# Mutating a nanobody against a DUF1499 domain-containing protein

The target is a DUF1499 domain-containing protein from Gammaproteobacteria.

Target sequence: MPLLKLAGPRPKSLGVDDGQLARCPRAPKCVSSQATSRRHAIAPLPMRGSVQASMQRLVDLLLEWPEAELITEQPGYLHAEFTTSLLGFVDDVEFAPAPNENVIHVRSCSRLGYSDLGTNRSRVESIRDAYINTD

Starting nanobody, numbered sequentially rather than by an antibody scheme: EVQLVESGGRLVRTGGSLRLSCAASGFTFTILPMGWFRQAPGKEREVVAAINWYGDITWHADFVKGRFTISRDNAKNTVYLQMNSLKPEDTAVYYCAAEPITPGGHYRLYWGQGTQVTVSS

Here is the predicted structure of the unmutated complex.
């Protein structure tokens, strides 16, 4: 549990609609594999087996990730909250598979503050590295 | 390695003011969300105030609102606690804490060694 709970409210914009995760806000605190700008763009995750197997690998990984709490687990959509230990800031990390592209799209966005100074990008890359190396 | 060094704690009279500083070093580019904590004799450590890296989000415990103000100077990698209208109940060791972004995306909490504040009647 964090020492403080400075999380903002859970955004109503979270989710997936026809394969699209929410757009990133203009501020430098969000990355998305569906964004095109250098500020926000990041590579998606590759499929590892079937869609169901790939998403299950993510679920299992997130369940063991110390900072993460899995909030929504649905076919075609995952949402986890990543919470800092001191201030209780929350970054929302979302995943949606795109079978026709053979990838899993990802979005990672801070609720509060202007800049995350690369935290969301670093987190997604760490998740990618761990996900690629699952059994 | 991240190091936090608190300074400025001393003996002051009731109603007096004091400014604590916490200098952070040992990081190259990582922004630190930082906070001030205190521990009085025989009590558990409690959070006093917190600030994000940009300084645009601050939090203060109810027992210090209106009296203490957290701020930071990123050019000096330093966070401050301005303490006004001090009371004997504010007597404690004050600790700075930070949670830098580490390689690999995990969070790790670092603590300073503390600075003693004593408020006399």
């Amino acid at each position: 549990m964090p020492l403080l709970k400075l999380a903002g409210p859970r955004p109503k914009s979270l989710g997936v609609d026809d394969g699209q995760l929410a757009r990133c806000p203009r501020a430098p605190k969000c990355v998305s594999s569906q964004a095109t700008s250098r500020r926000h763009a990041i590579a998606p995750l590759p499929m590892r087996g079937s869609v169901q197997a790939s998403m299950q690998r993510l679920v299992d990984l997130l369940l063991e990730w110390p900072e993460a709490e899995l909030i929504t687990e649905q076919p075609g959509y995952l949402h986890a909250e990543f919470t800092t230990s001191l201030l209780g800031f929350v970054d929302d990390v979302e995943f949606a598979p795109a079978p026709n592209e053979n990838v899993i799209h990802v979005r990672s966005c801070s609720r509060l503050g202007y800049s995350d100074l690369g935290t969301n990008r670093s987190r997604v890359e760490s998740i990618r590295d761990a996900y690629i190396n699952t059994d | 390695e991240v190091q936090l060094v608190e300074s400025g704690g001393r003996l002051v009279r009731t109603g007096g003011s004091l400014r604590l500083s916490c200098a952070a070093s040992g990081f190259t580019f990582t922004i630190l969300p930082m906070g001030w904590f205190r521990q009085a004799p025989g009590k558990e450590r409690e959070v006093v105030a917190a600030i994000n890296w940009y300084g645009d989000i601050t939090w203060h415990a109810d027992f210090v609102k209106g009296r203490f103000t957290i701020s930071r100077d990123n050019a000096k990698n330093t966070v401050y606690l301005q303490m006004n209208s001090l009371k004997p109940e504010d007597t404690a060791v004050y600790y700075c804490a930070a949670e830098p972004i580490t390689p690999g995306g995990h969070y790790r909490l670092y603590w300073g060694q503390g600075t003693q504040v004593t408020v006399s009647s």

All structures and binding effects described here come from prediction, not from measurement.

## 1. Thr30→Ile

Taken alone, the Thr30→Ile mutant is predicted to bind about as tightly as the starting nanobody, which remains the running best. Position 30 lies in the binder's first binding loop, CDR1, where neither threonine nor the more hydrophobic isoleucine keeps a steady hold on the target. Binder Tyr54 gains a contact with target Ser115, to no evident benefit.

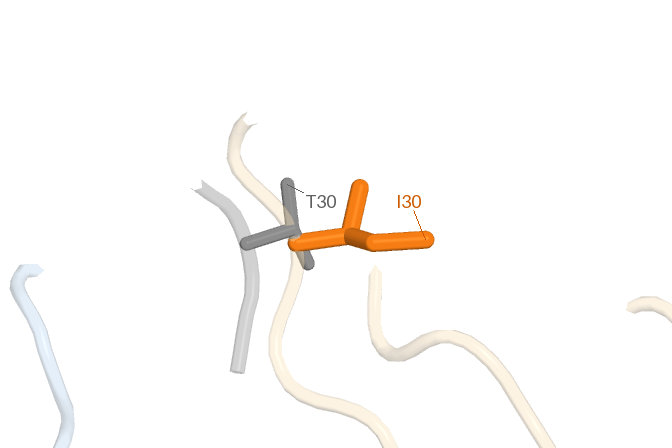
Close-up of Thr30→Ile, with the old side chain gray and the new one orange; target residues, blue in close-ups, are too distant to be drawn here. In every panel, a dashed line is a polar contact in that particular model; the description keeps to bonds found in a majority of the models.

## 2. Gly104→Ser

If you make Gly104→Ser in this binder, predicted binding goes up, and the mutant becomes the running best. Either residue at this CDR3 position only grazes target Trp65 and Ser126, so the local contacts do not explain the gain. Serine is less flexible than glycine and may steady the loop. Among other shifts, binder Pro33 and Trp53 settle against target Phe89 as binder Ile57 leaves it.

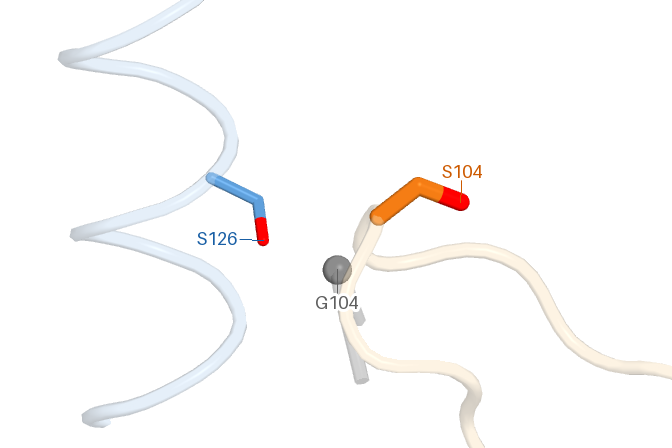
Gly104→Ser, shown with target Ser126.

## 3. Ile51→Val/Ser104→Arg

With Ile51→Val/Ser104→Arg, computed affinity worsens, and neither mutation is kept. Binder position 51, in CDR2, is marginal to the interface before and after. Arg104 gains a hydrogen bond to target Ser126, but through its backbone, so its long charged side chain has no clear partner. Meanwhile binder Trp53, Tyr54 and Asp56 lose contact with target Phe89, Ser115 and Gly113, respectively. Those losses may outweigh the new bond, and either mutation could cause them.

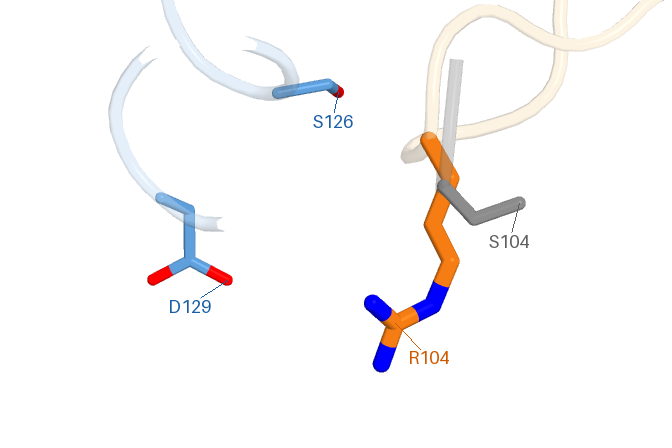
Ser104→Arg, shown with target Ser126 and Asp129.

## 4. Ile57→Tyr/Glu99→Leu

The Ile57→Tyr/Glu99→Leu mutant is expected to bind far less tightly than the running best and is dropped. It cannot be placed reliably on the target, so only the old contacts offer clues. Binder Ile57, in CDR2, rests on target Leu112 and Gly113. Binder Glu99, in CDR3, hydrogen-bonds to the target's Ser85 side chain and the backbone of Ser85 and Leu86. A leucine side chain cannot make these bonds, a plausible cause, though the bulky tyrosine may also interfere.

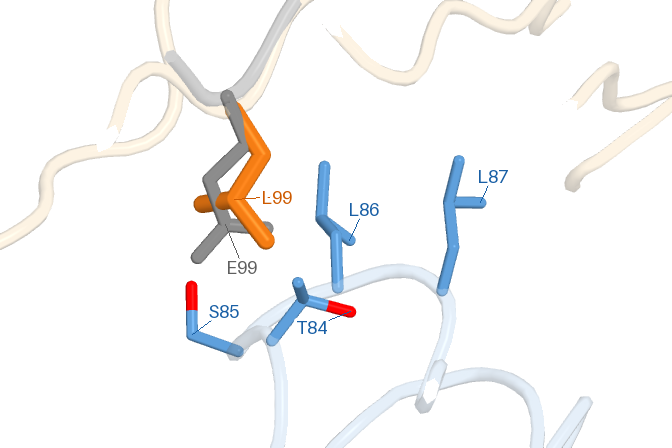
Glu99→Leu, with the mutant laid onto the earlier design's pose beside target Thr84, Ser85, Leu86 and Leu87.

## 5. Thr30→Ile/Ile101→Met

Make Thr30→Ile/Ile101→Met and modelled binding rises, so both mutations carry forward. In the binder's CDR3, Ile101 only brushes target Thr119 and Arg123, whereas the longer, flexible methionine lies against Thr119, Ser122 and Arg123 on a target helix. Binder Ile30 also firms up a faint contact with target Leu117. Since Thr30→Ile alone is neutral in mutant 1, methionine is the likelier contributor, although that comparison uses a different background.

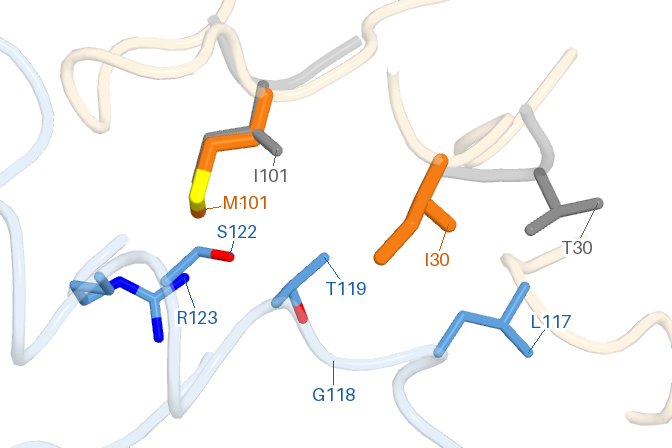
Ile101→Met and Thr30→Ile, shown with target Leu117, Gly118, Thr119, Ser122 and Arg123.

## 6. Pro33→Glu

With Pro33→Glu, predicted affinity is maintained, and the running best is unchanged. Proline at this CDR1 position touches target Phe89. Glutamate instead hydrogen-bonds to target Thr84 and the backbone of Leu86 and Leu87, a loop whose amide groups can suit a carboxylate. However, binder Glu99 loses its own bond to target Leu86, and binder Trp53 leaves target Phe89. The gains and losses may simply cancel.

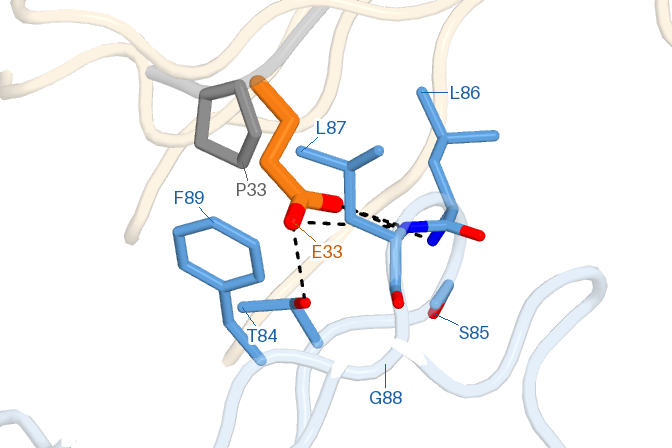
Pro33→Glu beside the target stretch from Thr84 to Phe89.

## 7. His106→Leu/Tyr107→Gly

The His106→Leu/Tyr107→Gly mutant is predicted to bind far more weakly than the running best and is discarded. Its position on the target is uncertain. Before mutation, both CDR3 residues hydrogen-bond to target Glu67, with Tyr107 using its backbone. His106 also leans on target Trp65, while Tyr107 covers target Thr83 and Thr84 and bonds to Arg123. Losing both rings and their polar groups probably dismantles this patch, but their shares cannot be separated.

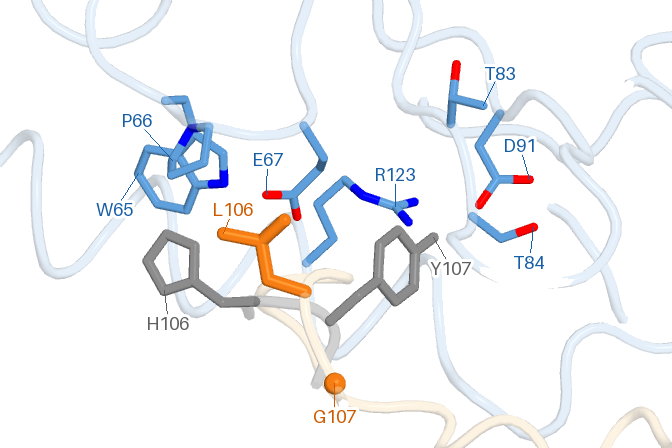
Tyr107→Gly and His106→Leu, with target residues including Trp65, Glu67, Thr83, Thr84 and Arg123.

## 8. Pro33→Glu/Asn52→Met

If you make Pro33→Glu/Asn52→Met, computed binding goes up, giving a new running best. Binder Glu33 bonds to the target loop as in mutant 6 and now reaches the Ser85 backbone too. In CDR2, Met52 keeps asparagine's contact with target Phe89 but offers a hydrophobic surface better matched to an aromatic ring. Pro33→Glu alone is neutral on this same background, so methionine appears to tip the balance, by itself or in cooperation with the glutamate.

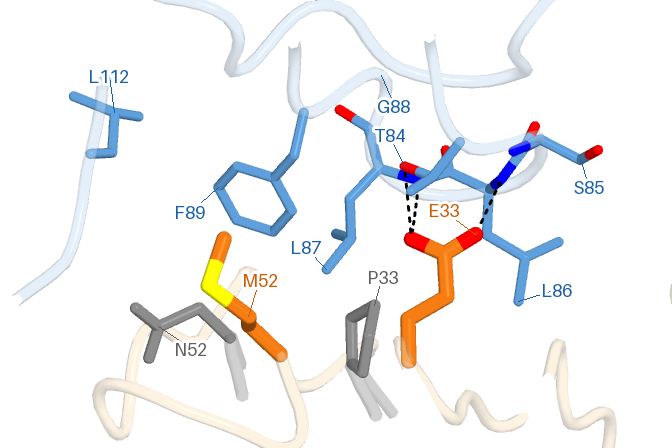
Pro33→Glu and Asn52→Met, shown with target Thr84 through Phe89 and Leu112.

## 9. Ile30→Thr/His106→Val

With Ile30→Thr/His106→Val, predicted affinity worsens sharply, and the running best stands. Binder His106 both touches and hydrogen-bonds to target Trp65, whereas the short, nonpolar valine hardly reaches target Glu67. Binder Glu33 also loses its bonds to the target backbone at Ser85 and Leu86. Thr30 makes firmer contact with target Leu117 than Ile30 does here, so suspicion falls more on the lost histidine, though that change is not tested alone.

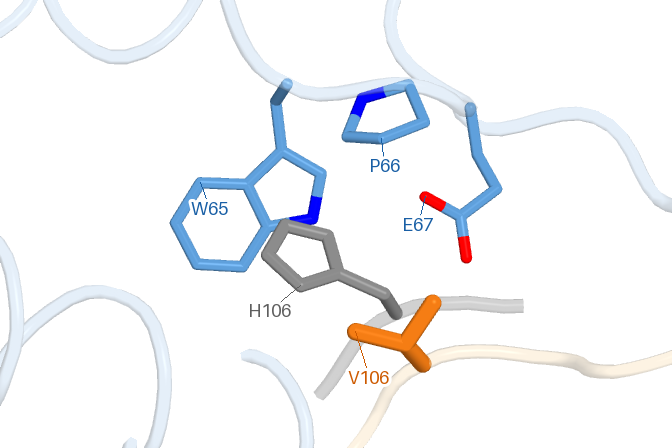
His106→Val, shown with target Trp65, Pro66 and Glu67.

## 10. Gly55→Val

Taken alone, the Gly55→Val mutant is expected to bind more tightly than the running best, and it takes that place. Glycine at this CDR2 position has no lasting contact, while valine reaches target Gly113. Binder Met52 also picks up packing against target Leu87 as binder Glu33 gives it up. The likely benefit is a compact nonpolar side chain covering a piece of target loop that glycine cannot reach.

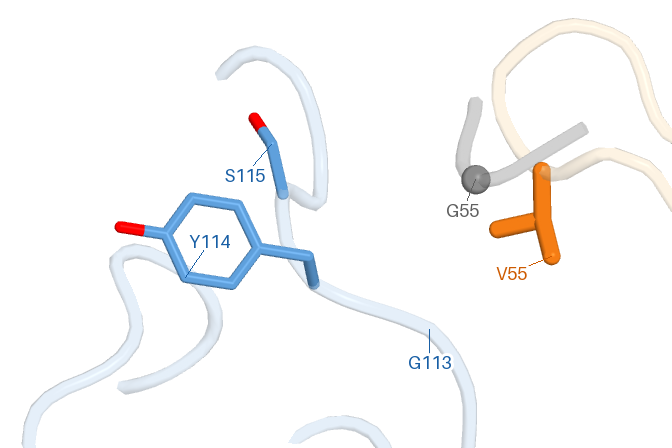
Gly55→Val, shown with target Gly113, Tyr114 and Ser115.

## 11. Ile30→Thr/Glu33→Ala

Make Ile30→Thr/Glu33→Ala and modelled binding falls steeply, so the pair is left behind. No dependable structure of the complex emerges. In the running best, binder Ile30 touches target Thr119, and binder Glu33 bonds to target Thr84 and the backbone from Ser85 to Leu87. Alanine cannot replace that network. The interface may now depend on the glutamate, although position 30 could share the blame.

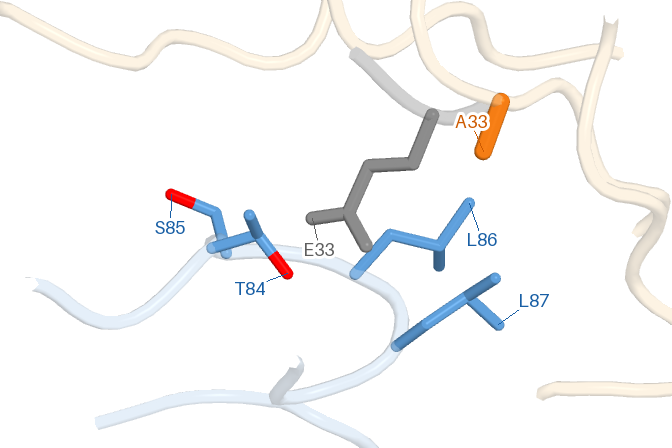
Glu33→Ala, shown with target Thr84, Ser85, Leu86 and Leu87.

## 12. Tyr54→Arg/Pro100→Ile

With Tyr54→Arg/Pro100→Ile, computed affinity improves, and both mutations join the running best. In CDR2, Arg54 retains tyrosine's contacts with target Asp116 and Leu117 and extends to Phe89 and Thr119. It also forms a salt bridge with target Asp91 and a hydrogen bond to Ser110, though it approaches the like charge of target Arg123. Binder position 100 has no steady contact either way, but replacing proline could reshape CDR3. Either mutation could therefore supply the gain.

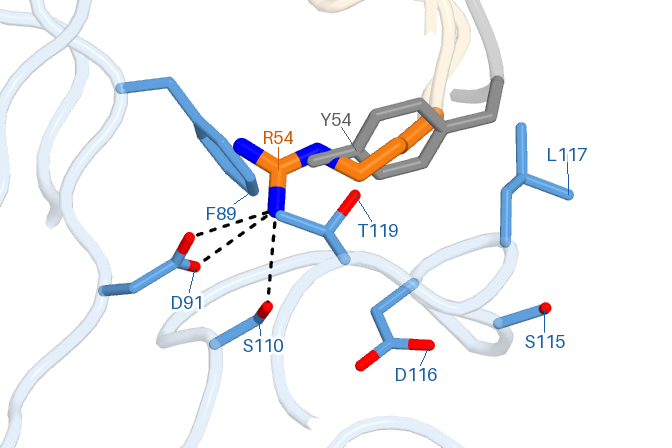
Tyr54→Arg, with target residues including Phe89, Asp91, Ser110, Asp116, Leu117 and Thr119.

## 13. Met52→Gln/Arg54→Ala

The Met52→Gln/Arg54→Ala mutant is predicted to bind about as tightly as the running best and does not replace it. Glutamine, similar in length to methionine, preserves the contacts with target Leu87 and Phe89. Alanine still touches target Asp116 and Leu117 but gives up the salt bridge and hydrogen bond.

Relief from repulsion by target Arg123 may compensate, as may new packing elsewhere, such as binder Ile57 on target Leu112. A conspicuous salt bridge need not be essential.

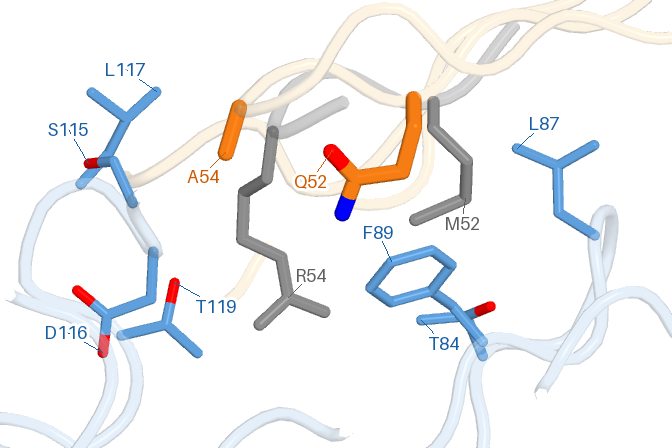
Arg54→Ala and Met52→Gln, with target residues including Leu87, Phe89, Asp116 and Leu117.

## 14. Ile30→Thr/Ile51→Gly

If you make Ile30→Thr/Ile51→Gly, expected binding goes down, and the mutant is set aside. Both binder positions only skim the target before and after, so their contacts explain little. Binder Met101 does lose its contact with target Ser122. Position 51 usually faces a nanobody's core, where glycine could loosen the support for CDR2, but an effect of Thr30 cannot be excluded.

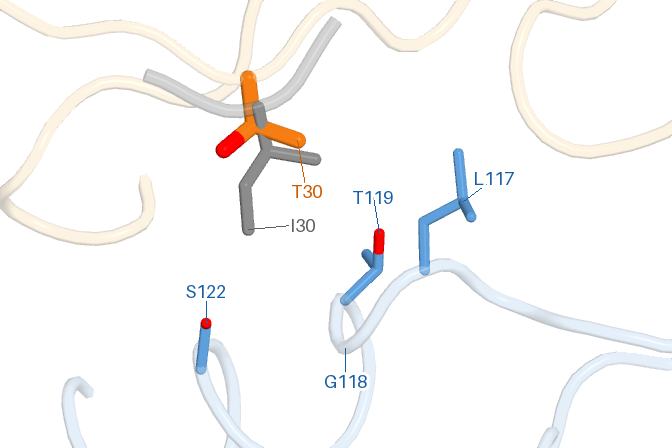
Ile30→Thr, shown with target Leu117, Gly118, Thr119 and Ser122.

## 15. Leu32→Val

With Leu32→Val, modelled affinity worsens, so leucine stays. Both side chains at this CDR1 position touch target Thr84, and the losses appear elsewhere. Binder Arg54 lets go of target Ser110 and Thr119, and the backbone of binder Gly105 no longer bonds to target Ser126. The shorter, beta-branched valine may alter how the neighbouring loops sit, so even a conservative mutation can have distant effects.

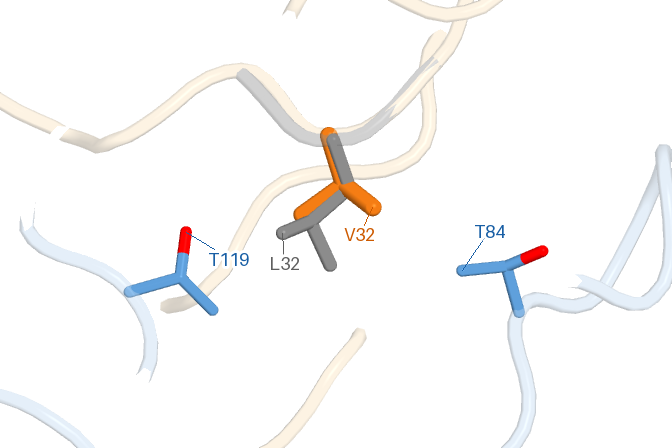
Leu32→Val, shown with target Thr84 and Thr119.

## 16. Trp59→Ser

Taken alone, the Trp59→Ser mutant is predicted to bind about as tightly as the running best, which keeps its tryptophan. Both residues at this CDR2 position contact Leu4 near the target's N-terminus. Since little changes when a small polar side chain replaces a large ring, the extra bulk seems to contribute little here.

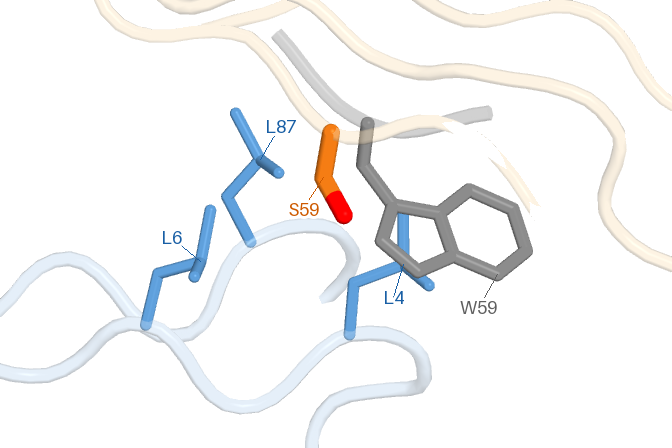
Trp59→Ser, shown with target Leu4, Leu6 and Leu87.

## 17. Glu33→Tyr/His106→Tyr

Make Glu33→Tyr/His106→Tyr and computed binding drops greatly, so neither mutation is kept. Binder Tyr33 lies against target Thr84 and Leu87, but of glutamate's hydrogen bonds it retains only that to the Leu86 backbone. Binder Tyr106 touches target Trp65 and Pro66 without histidine's hydrogen bond. Larger rings apparently fail to make up for the lost polar contacts, though the cost cannot be divided between the sites.

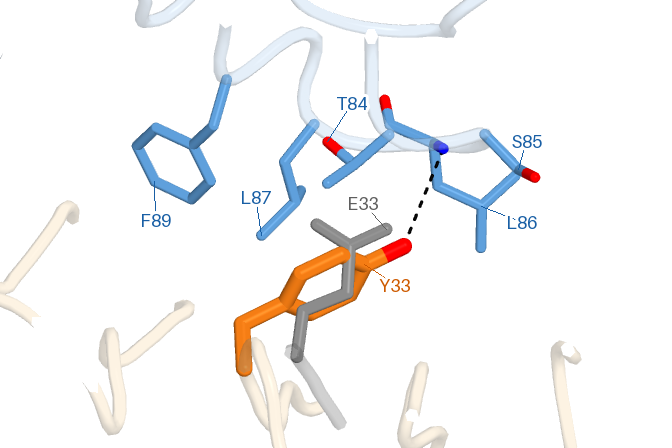
Glu33→Tyr, shown with target Thr84, Ser85, Leu86, Leu87 and Phe89.

## The resulting design

The overall best is mutant 12, predicted to bind far better than the starting nanobody, with a confidently modelled interface. It carries Thr30→Ile/Pro33→Glu/Asn52→Met/Tyr54→Arg/Gly55→Val/Pro100→Ile/Ile101→Met/Gly104→Ser.

Final sequence: EVQLVESGGRLVRTGGSLRLSCAASGFTFIILEMGWFRQAPGKEREVVAAIMWRVDITWHADFVKGRFTISRDNAKNTVYLQMNSLKPEDTAVYYCAAEIMTPSGHYRLYWGQGTQVTVSS

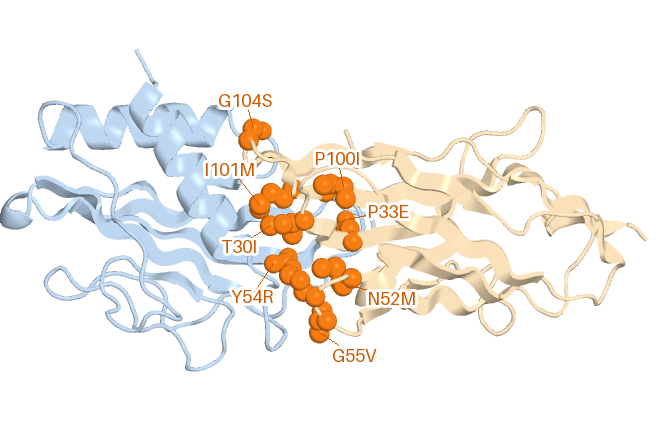
The whole final complex, with the target pale blue, the binder pale orange and the side chains that differ from the start as orange spheres.

## What this target wants from a binder

The predictions favor hydrogen-bond acceptors facing the target stretch from Thr84 to Leu87, supplied by binder Glu33 and Glu99. Nonpolar packing surrounds them, with binder Leu32 on target Thr84 and binder Phe37 and Leu109 on target Leu86. In CDR3, they favor the hydrogen-bonding rings of His106 and Tyr107, which engage target Trp65, Glu67 and Arg123.

They also favor side chains with enough reach: methionine or perhaps glutamine at binder position 52 for target Leu87 and Phe89, valine at 55 for target Gly113, and probably methionine at 101 for the target helix. Serine is preferred to glycine at binder position 104. Positions 54 and 59 appear more tolerant, accepting alanine (alongside Gln52) and serine, respectively.

The predictions argue against shortening binder Leu32 to valine. On the less direct evidence of paired mutations, they also argue against shrinking binder Ile51 and, most strongly, against trading the hydrogen bonds of Glu33, Glu99, His106 or Tyr107 for nonpolar surface, extra bulk or empty space.